The target is a HalOD1 output domain-containing protein from Halorussus, or possibly one domain of it. Its binding site spans helices, strands and adjoining loops, combining a hydrophobic patch with several charged residues.

Target sequence: MMEDTIALSDLDIELEQDASAGVYHAQYDWTSPEPLSTVVVRLVAAITDTDPLELEPLRDRVDPDALDELFAPTVDGRPRAVGQVTFPLAGHQVVVSGEGEIEIRRKE

Starting binder, a 118-residue nanobody: QVKLEESGGGLVQAGGSLRLSCAASGRTFSIKIMGWFRQTPGKERELVAAIFPSGDATHYADSVKGRFTISRDNAKSTVYLQMNSLKPEDTAVYYCAALVLGSGWAYWGPGTQVTVSS

Here is the predicted structure of the unmutated complex.
């Protein structure tokens, strides 16, 4: 199967997929003007071919503001978090790393 | 405004398990993430695991993923860190911490020593 990319051009991000495995990958740029939480919703909406406004609300699975702040530097000088955050959304498992890797996998 | 108190540290042989607890009291509704950090002498504190107070999100450092499990008992305002398959490299002081939006990791417990002998 030929690998497809889905471009979210207003976010300058490409979603790479292996549809046979139900796995999607993207690289989030921490300098982006769009919060991580917004990008995750947009990617899952694109994967599921769903209007973002009709998608299962992210806040039911993870506080969007807290997700955005976990990886951000704070005034107390704490280092950027390393490792991965994992949560479900719209029938998929979402994994985000401190390096900006986003993996979205269809749950079976 | 928020007090955090850890328990459950101690000495354990490599391959063993420990369970840390962190009890939160005070104005806990402001807390958006509860987490565990660890620190060895001469190094900066490292975030090991975190749990969001609502929903289903968890965070793990790569070095502990698959071995440590963070969980929460909301009725007791308590967060747990189950540490399995412990390695000498896990030896550190473990700190419970609470993240408040806009203030970062604003509240810290006094820490509990975990020592993993070979």
């Amino acid at each position: 199967m030929m690998e497809d990319t889905i471009a979210l051009s207003d976010l300058d991000i490409e979603l790479e997929q292996d549809a046979s495995a139900g796995v999607y990958h993207a690289q989030y740029d921490w300098t982006s003007p769009e919060p991580l939480s917004t990008v995750v919703v947009r990617l899952v909406a694109a994967i599921t071919d769903t209007d973002p406004l009709e998608l299962e609300p992210l806040r039911d699975r993870v506080d969007p503001d807290a997700l955005d702040e976990l990886f951000a530097p704070t005034v107390d000088g704490r280092p950027r978090a390393v490792g991965q955050v994992t949560f479900p959304l719209a029938g998929h498992q979402v994994v985000v790393s401190g390096e900006g890797e986003i993996e979205i996998r269809r749950k079976e | 405004q928020v007090k955090l108190e850890e328990s459950g540290g101690g000495l354990v042989q490599a391959g063993g398990s420990l369970r840390l607890s962190c009890a939160a009291s005070g104005r806990t509704f402001s807390i958006k993430i509860m987490g565990w950090f660890r620190q060895t002498p001469g190094k900066e504190r490292e975030l090991v695991a975190a749990i969001f107070p609502s929903g289903d999100a968890t965070h793990y450092a790569d070095s502990v993923k698959g071995r440590f499990t963070i969980s929460r008992d909301n009725a007791k305002s308590t967060v747990y860190l189950q540490m399995n398959s412990l390695k000498p490299e896990d030896t550190a002081v473990y700190y419970c911490a609470a993240l408040v939006l806009g203030s970062g990791w604003a509240y810290w417990g006094p820490g509990t020593q975990v020592t993993v002998s070979s």

All structures and effects on binding described here come from computation, not from laboratory measurement. Residues are numbered sequentially along each chain, not by an antibody scheme.

In the starting complex, the binder's CDR2 sets F52, A57 and H59 against the hydrophobic patch, which includes target V62, L70, V85 and F87. Binder D56, T58 and Y60 form backbone hydrogen bonds with target R61, T86 and Q84, respectively. From CDR1, K32 forms a salt bridge with target D63, and I33 rests on target A66 and L70. CDR3 gathers around target E69. Each design is compared with the parent sequence, meaning the best one so far.

Is P53I expected to increase the affinity of the binder for the target?

Result: Yes, an increase is expected, and P53I joins the parent sequence. Neither proline nor isoleucine at this CDR2 position keeps steady contact with the target, so contacts do not explain the gain. Removing proline's backbone restriction may help the loop settle around neighbouring binder F52.

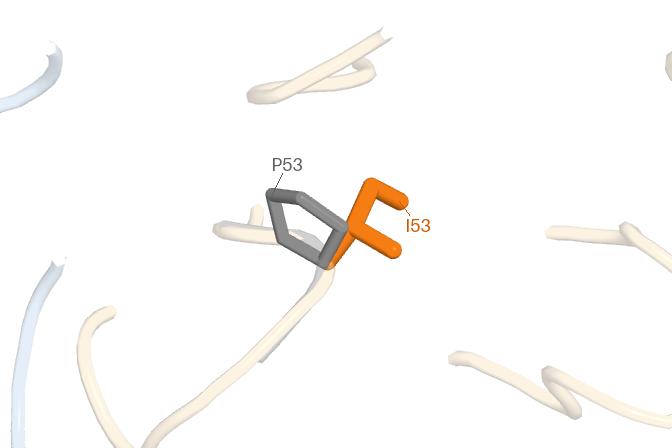
P53I is shown with the old side chain gray and the new one orange; target residues, blue in close-ups, are too distant to appear here. Dashes in these pictures mark polar contacts in a single prediction; a bond that most other predictions lack is treated as absent in the text.

Does A106P bring about stronger predicted binding than that of the parent sequence?

Result: No; predicted binding roughly matches the parent's, and A106 stays. This CDR3 position makes no lasting contact with the target as either alanine or proline.

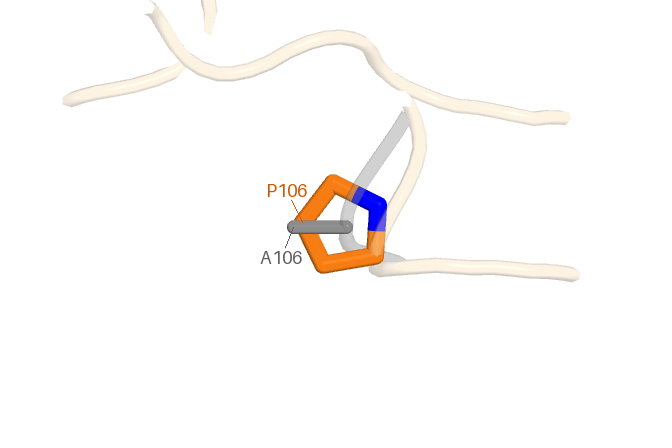
A106P is shown with no target residue near enough to draw.

Will the target be bound less tightly after A57V, according to the prediction?

Result: Yes, far less tightly in the model, so A57 stays. Both side chains lie against target V62 and F87, but with valine, neighbouring binder D56 loses its backbone hydrogen bond and salt bridge to target R61, along with its contact with target P88. The two extra methyl groups probably crowd a snug site and displace this part of CDR2.

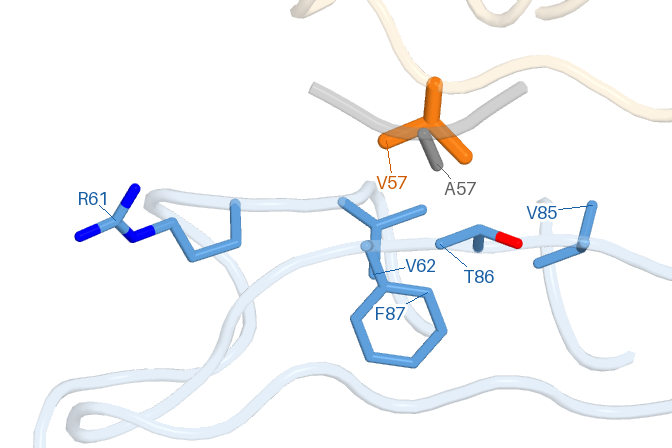
A57V is shown with target R61, V62, V85, T86 and F87.

If H59Y were the only difference from the parent sequence, would predicted binding remain the same?

Result: No, it is predicted to increase, and H59Y is carried forward alongside P53I. In the parent, this CDR2 histidine lies against target L70, Q84 and V85. Tyrosine keeps those partners and adds target A81 and G83, suggesting that its larger ring covers this mostly nonpolar surface more fully.

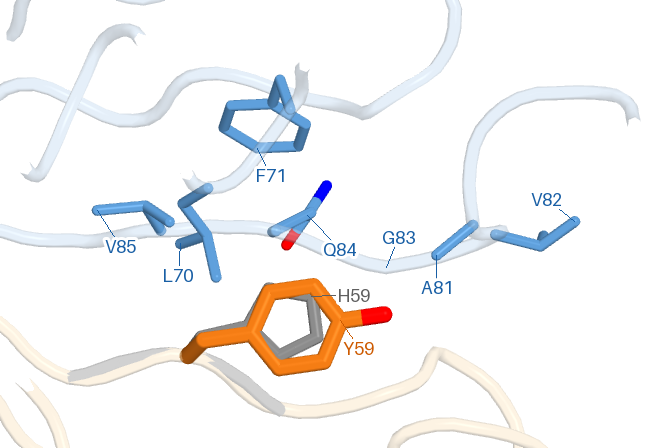
H59Y is shown with target L70, F71 and A81 through V85.

Would G102H make the binder better?

Result: Probably not; predicted binding looks unchanged, and G102 stays. This CDR3 residue hydrogen-bonds to target E69 through its backbone. Histidine preserves that bond, while its side chain finds no steady partner.

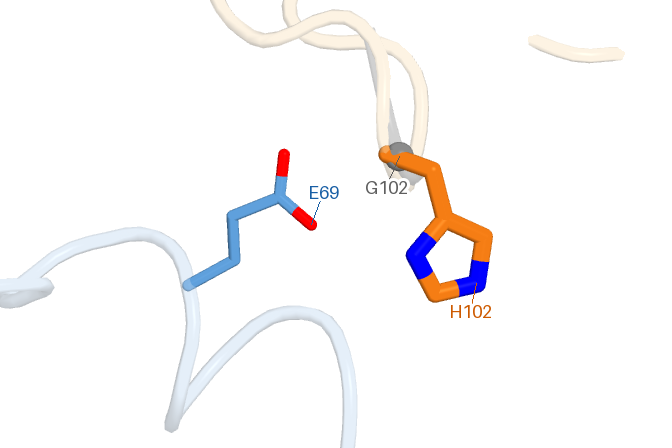
G102H is shown beside target E69.

Is the I33V design likely to gain or lose affinity for the target?

Result: Likely neither; computed affinity holds, and I33 stays. Shortening this CDR1 side chain gives up contact with target L70 and leaves only a glancing touch on target A66. Elsewhere, binder L99 leaves target E69, while binder W105 comes to rest on target L70, which may offset the losses.

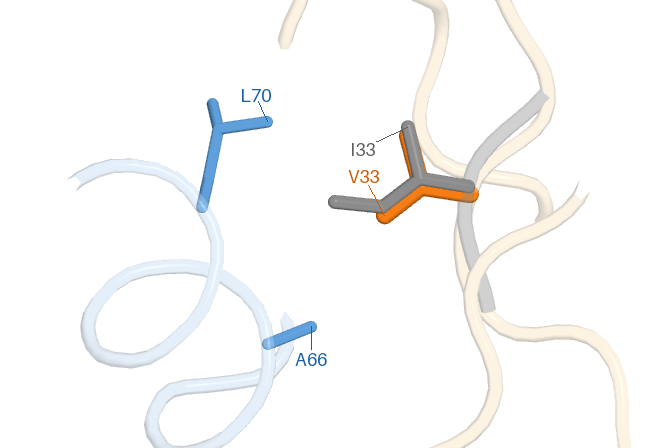
I33V is shown with target A66 and L70.

Is S103G expected to raise the binder's affinity?

Result: No; essentially no change is expected, and S103 stays. Serine and glycine both merely graze target E69 from CDR3, so the serine hydroxyl appears to contribute little.

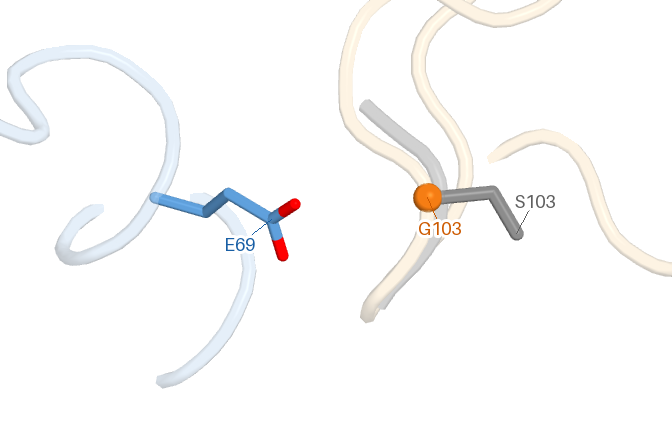
S103G is shown near target E69.

Does Y59S give stronger modelled binding than the parent sequence?

Result: No, modelled binding weakens, and Y59 stays. Serine hydrogen-bonds to the backbone of target Q84 and still touches V85, but gives up the ring's contacts with target L70, A81 and G83. New contacts from binder L47 to target V82, and from binder L99 and W105 to target L70, evidently do not compensate. Broad coverage seems to matter more here than an added hydrogen bond.

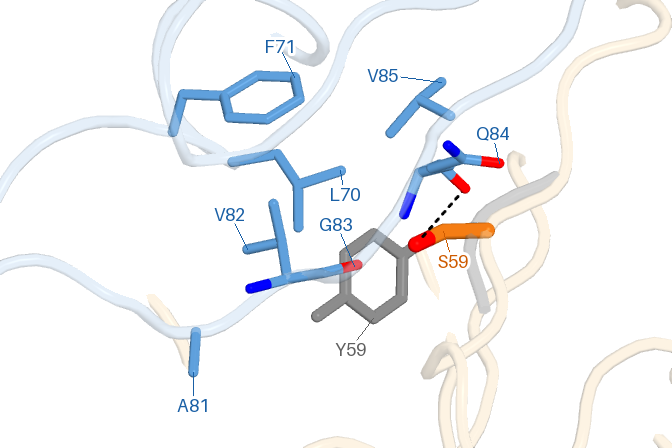
Y59S is shown among target L70, F71 and A81 through V85.

Is the target predicted to be held less tightly after L101Y?

Result: No, about equally tightly in the model, so L101 stays. In the parent, this CDR3 leucine touches target D65 and A66. Tyrosine keeps D65 and trades A66 for target E69, while binder K32 picks up the contact with A66. The larger side chain seems to redistribute contacts without improving the fit.

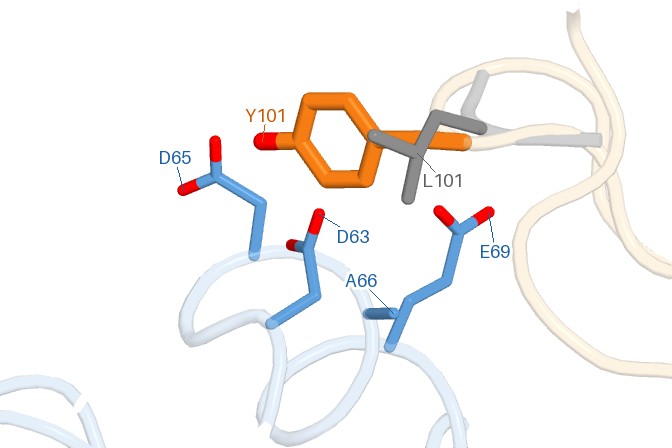
L101Y is shown with target D63, D65, A66 and E69.

If I33T were the only change to the parent sequence, would computed binding stay the same?

Result: No, it is computed to decrease, and I33 stays. Isoleucine's packing against target A66 and L70 gives way to faint contact with D63 and A66. Binder K32 loses its salt bridge to target D63, binder F52 leaves target L67, and binder D56 loses its backbone bond to target R61. Binder S54 and L99 do gain contacts, with target R61 and A66 respectively. Since similarly sized valine is tolerated, the likely problem is threonine's hydroxyl in a nonpolar setting.

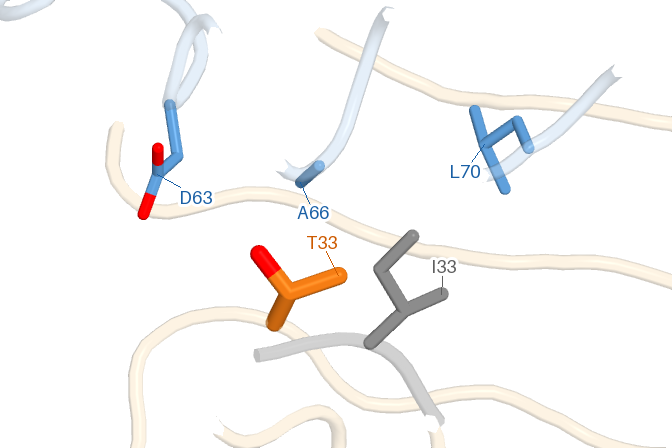
I33T is shown with target D63, A66 and L70.

Would Y59F improve the binder?

Result: Probably not; modelled binding looks unchanged, and Y59 stays. Phenylalanine retains all of tyrosine's partners and also touches target F71 and V82, without a clear benefit. Taken with histidine and serine, this suggests that the site rewards a large aromatic ring and does not need the hydroxyl.

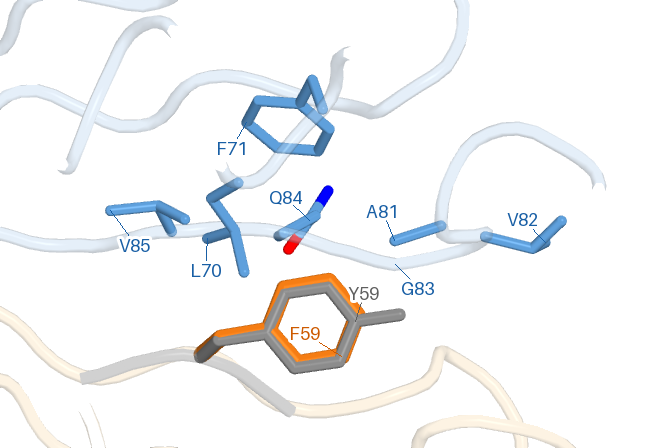
Y59F is shown with target L70, F71 and A81 through V85.

Is the G102Y design likely to gain or lose affinity?

Result: Likely neither; predicted affinity holds, and G102 stays. As with histidine, the backbone bond to target E69 survives and the ring gains no steady contact. An aromatic side chain presumably helps only where it has a surface to lie on.

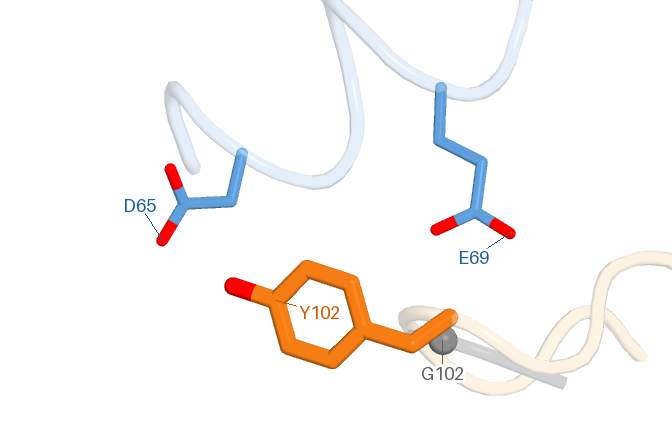
G102Y is shown near target D65 and E69.

Is G102K expected to increase affinity for the target?

Result: No; no appreciable change is expected, and the parent sequence stands. A positive charge might seem well suited to this acidic helix, but lysine forms no salt bridge and simply keeps the backbone bond to target E69. Its side chain may remain in solvent.

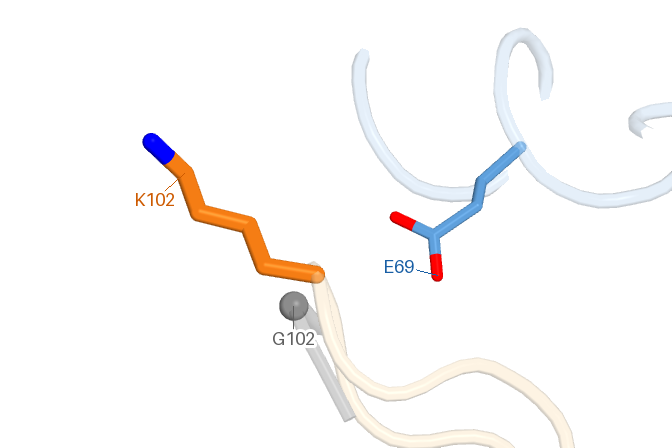
G102K is shown beside target E69.

Does L101V bring about stronger computed binding than that of the parent sequence?

Result: No; computed binding is about level, and L101 stays. Valine reaches target D65 and A66 just as leucine does, so a shorter side chain appears sufficient.

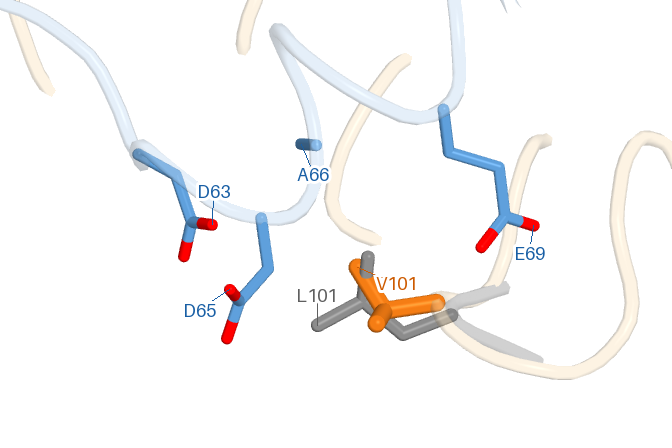
L101V is shown with target D63, D65, A66 and E69.

Will the target be bound less tightly in the model after L101H?

Result: No, it is predicted to be bound about as tightly, and L101 stays. Histidine keeps contact with target D65, leaves A66 and forms a hydrogen bond to target E69. Meanwhile, binder G104 loses its backbone bond to that glutamate, so gains and losses may cancel.

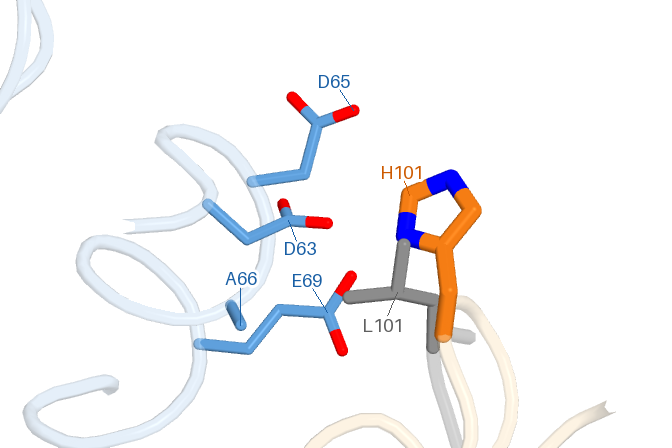
L101H is shown alongside target D63, D65, A66 and E69.

If T58Y alone distinguished a design from the parent sequence, would predicted binding remain the same?

Result: Yes, it is predicted to stay about the same, and T58 is kept. This CDR2 position pairs with target T86 backbone to backbone. Tyrosine preserves the bond and also leans on T86, but that extra contact seems to add little.

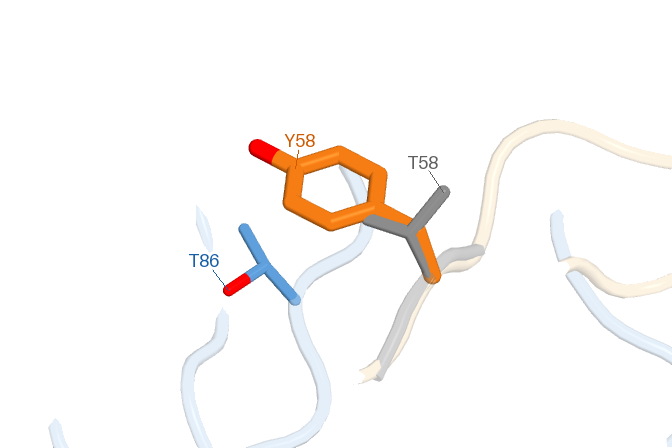
T58Y is shown beside target T86.

Would L99R make the binder better?

Result: Probably not; computed binding looks unchanged, and L99 stays. Like leucine, arginine at this CDR3 position lies against target E69, and it adds both a salt bridge and a hydrogen bond to that residue's backbone. However, binder L101 leaves target A66, and binder G104 loses its bond to target E69. Those losses, together with the cost of stripping water from charged groups, may absorb the benefit.

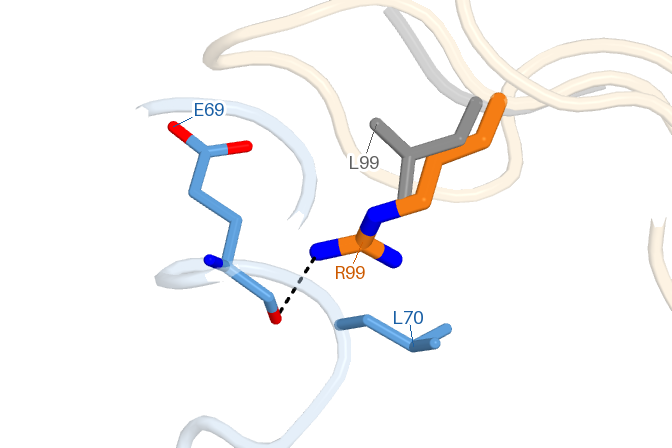
L99R is shown with target E69 and L70.

The best design overall carries P53I and H59Y. It is predicted to be far better than the starting binder, and its interface is modelled with confidence.

Final sequence: QVKLEESGGGLVQAGGSLRLSCAASGRTFSIKIMGWFRQTPGKERELVAAIFISGDATYYADSVKGRFTISRDNAKSTVYLQMNSLKPEDTAVYYCAALVLGSGWAYWGPGTQVTVSS

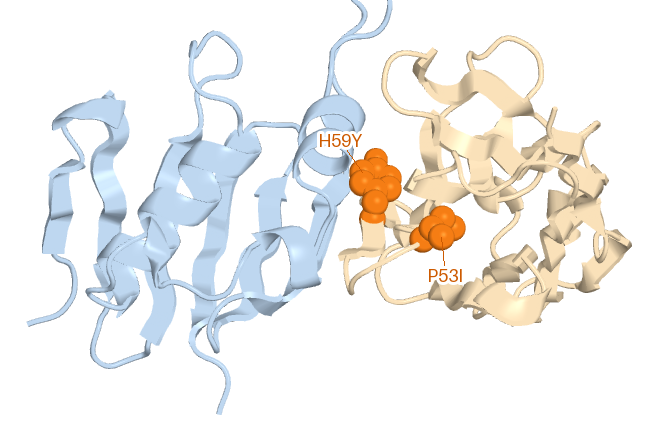
The final complex is shown with the target pale blue, the binder pale orange, and the side chains introduced by P53I and H59Y as orange spheres.

For this target, the predictions favor a binder built around a closely fitted CDR2. Binder position 59 does best with a large aromatic ring, tyrosine or phenylalanine, spread over target L70 and the stretch from A81 to V85. Position 57 favors small alanine against target V62 and F87, and position 53 favors isoleucine over proline despite lacking steady contact. In CDR1, position 33 suits a nonpolar side chain, either isoleucine or valine.

Other contacts persist in the final model, although no substitution tests them directly. Binder F52 covers target V62, A66, L67 and L70, while binder K32 and D56 form salt bridges with target D63 and R61. The backbones of binder positions 58 and 60 also pair with the target strand at T86 and Q84. CDR3, near target D65, A66 and E69, tolerates every substitution tried but gains nothing clear from added rings or positive charge.

The predictions argue against extra bulk at binder position 57, a small polar residue at 59 and a polar residue at 33. They favor keeping the hydrophobic patch covered while leaving the surrounding backbone bonds and salt bridges intact.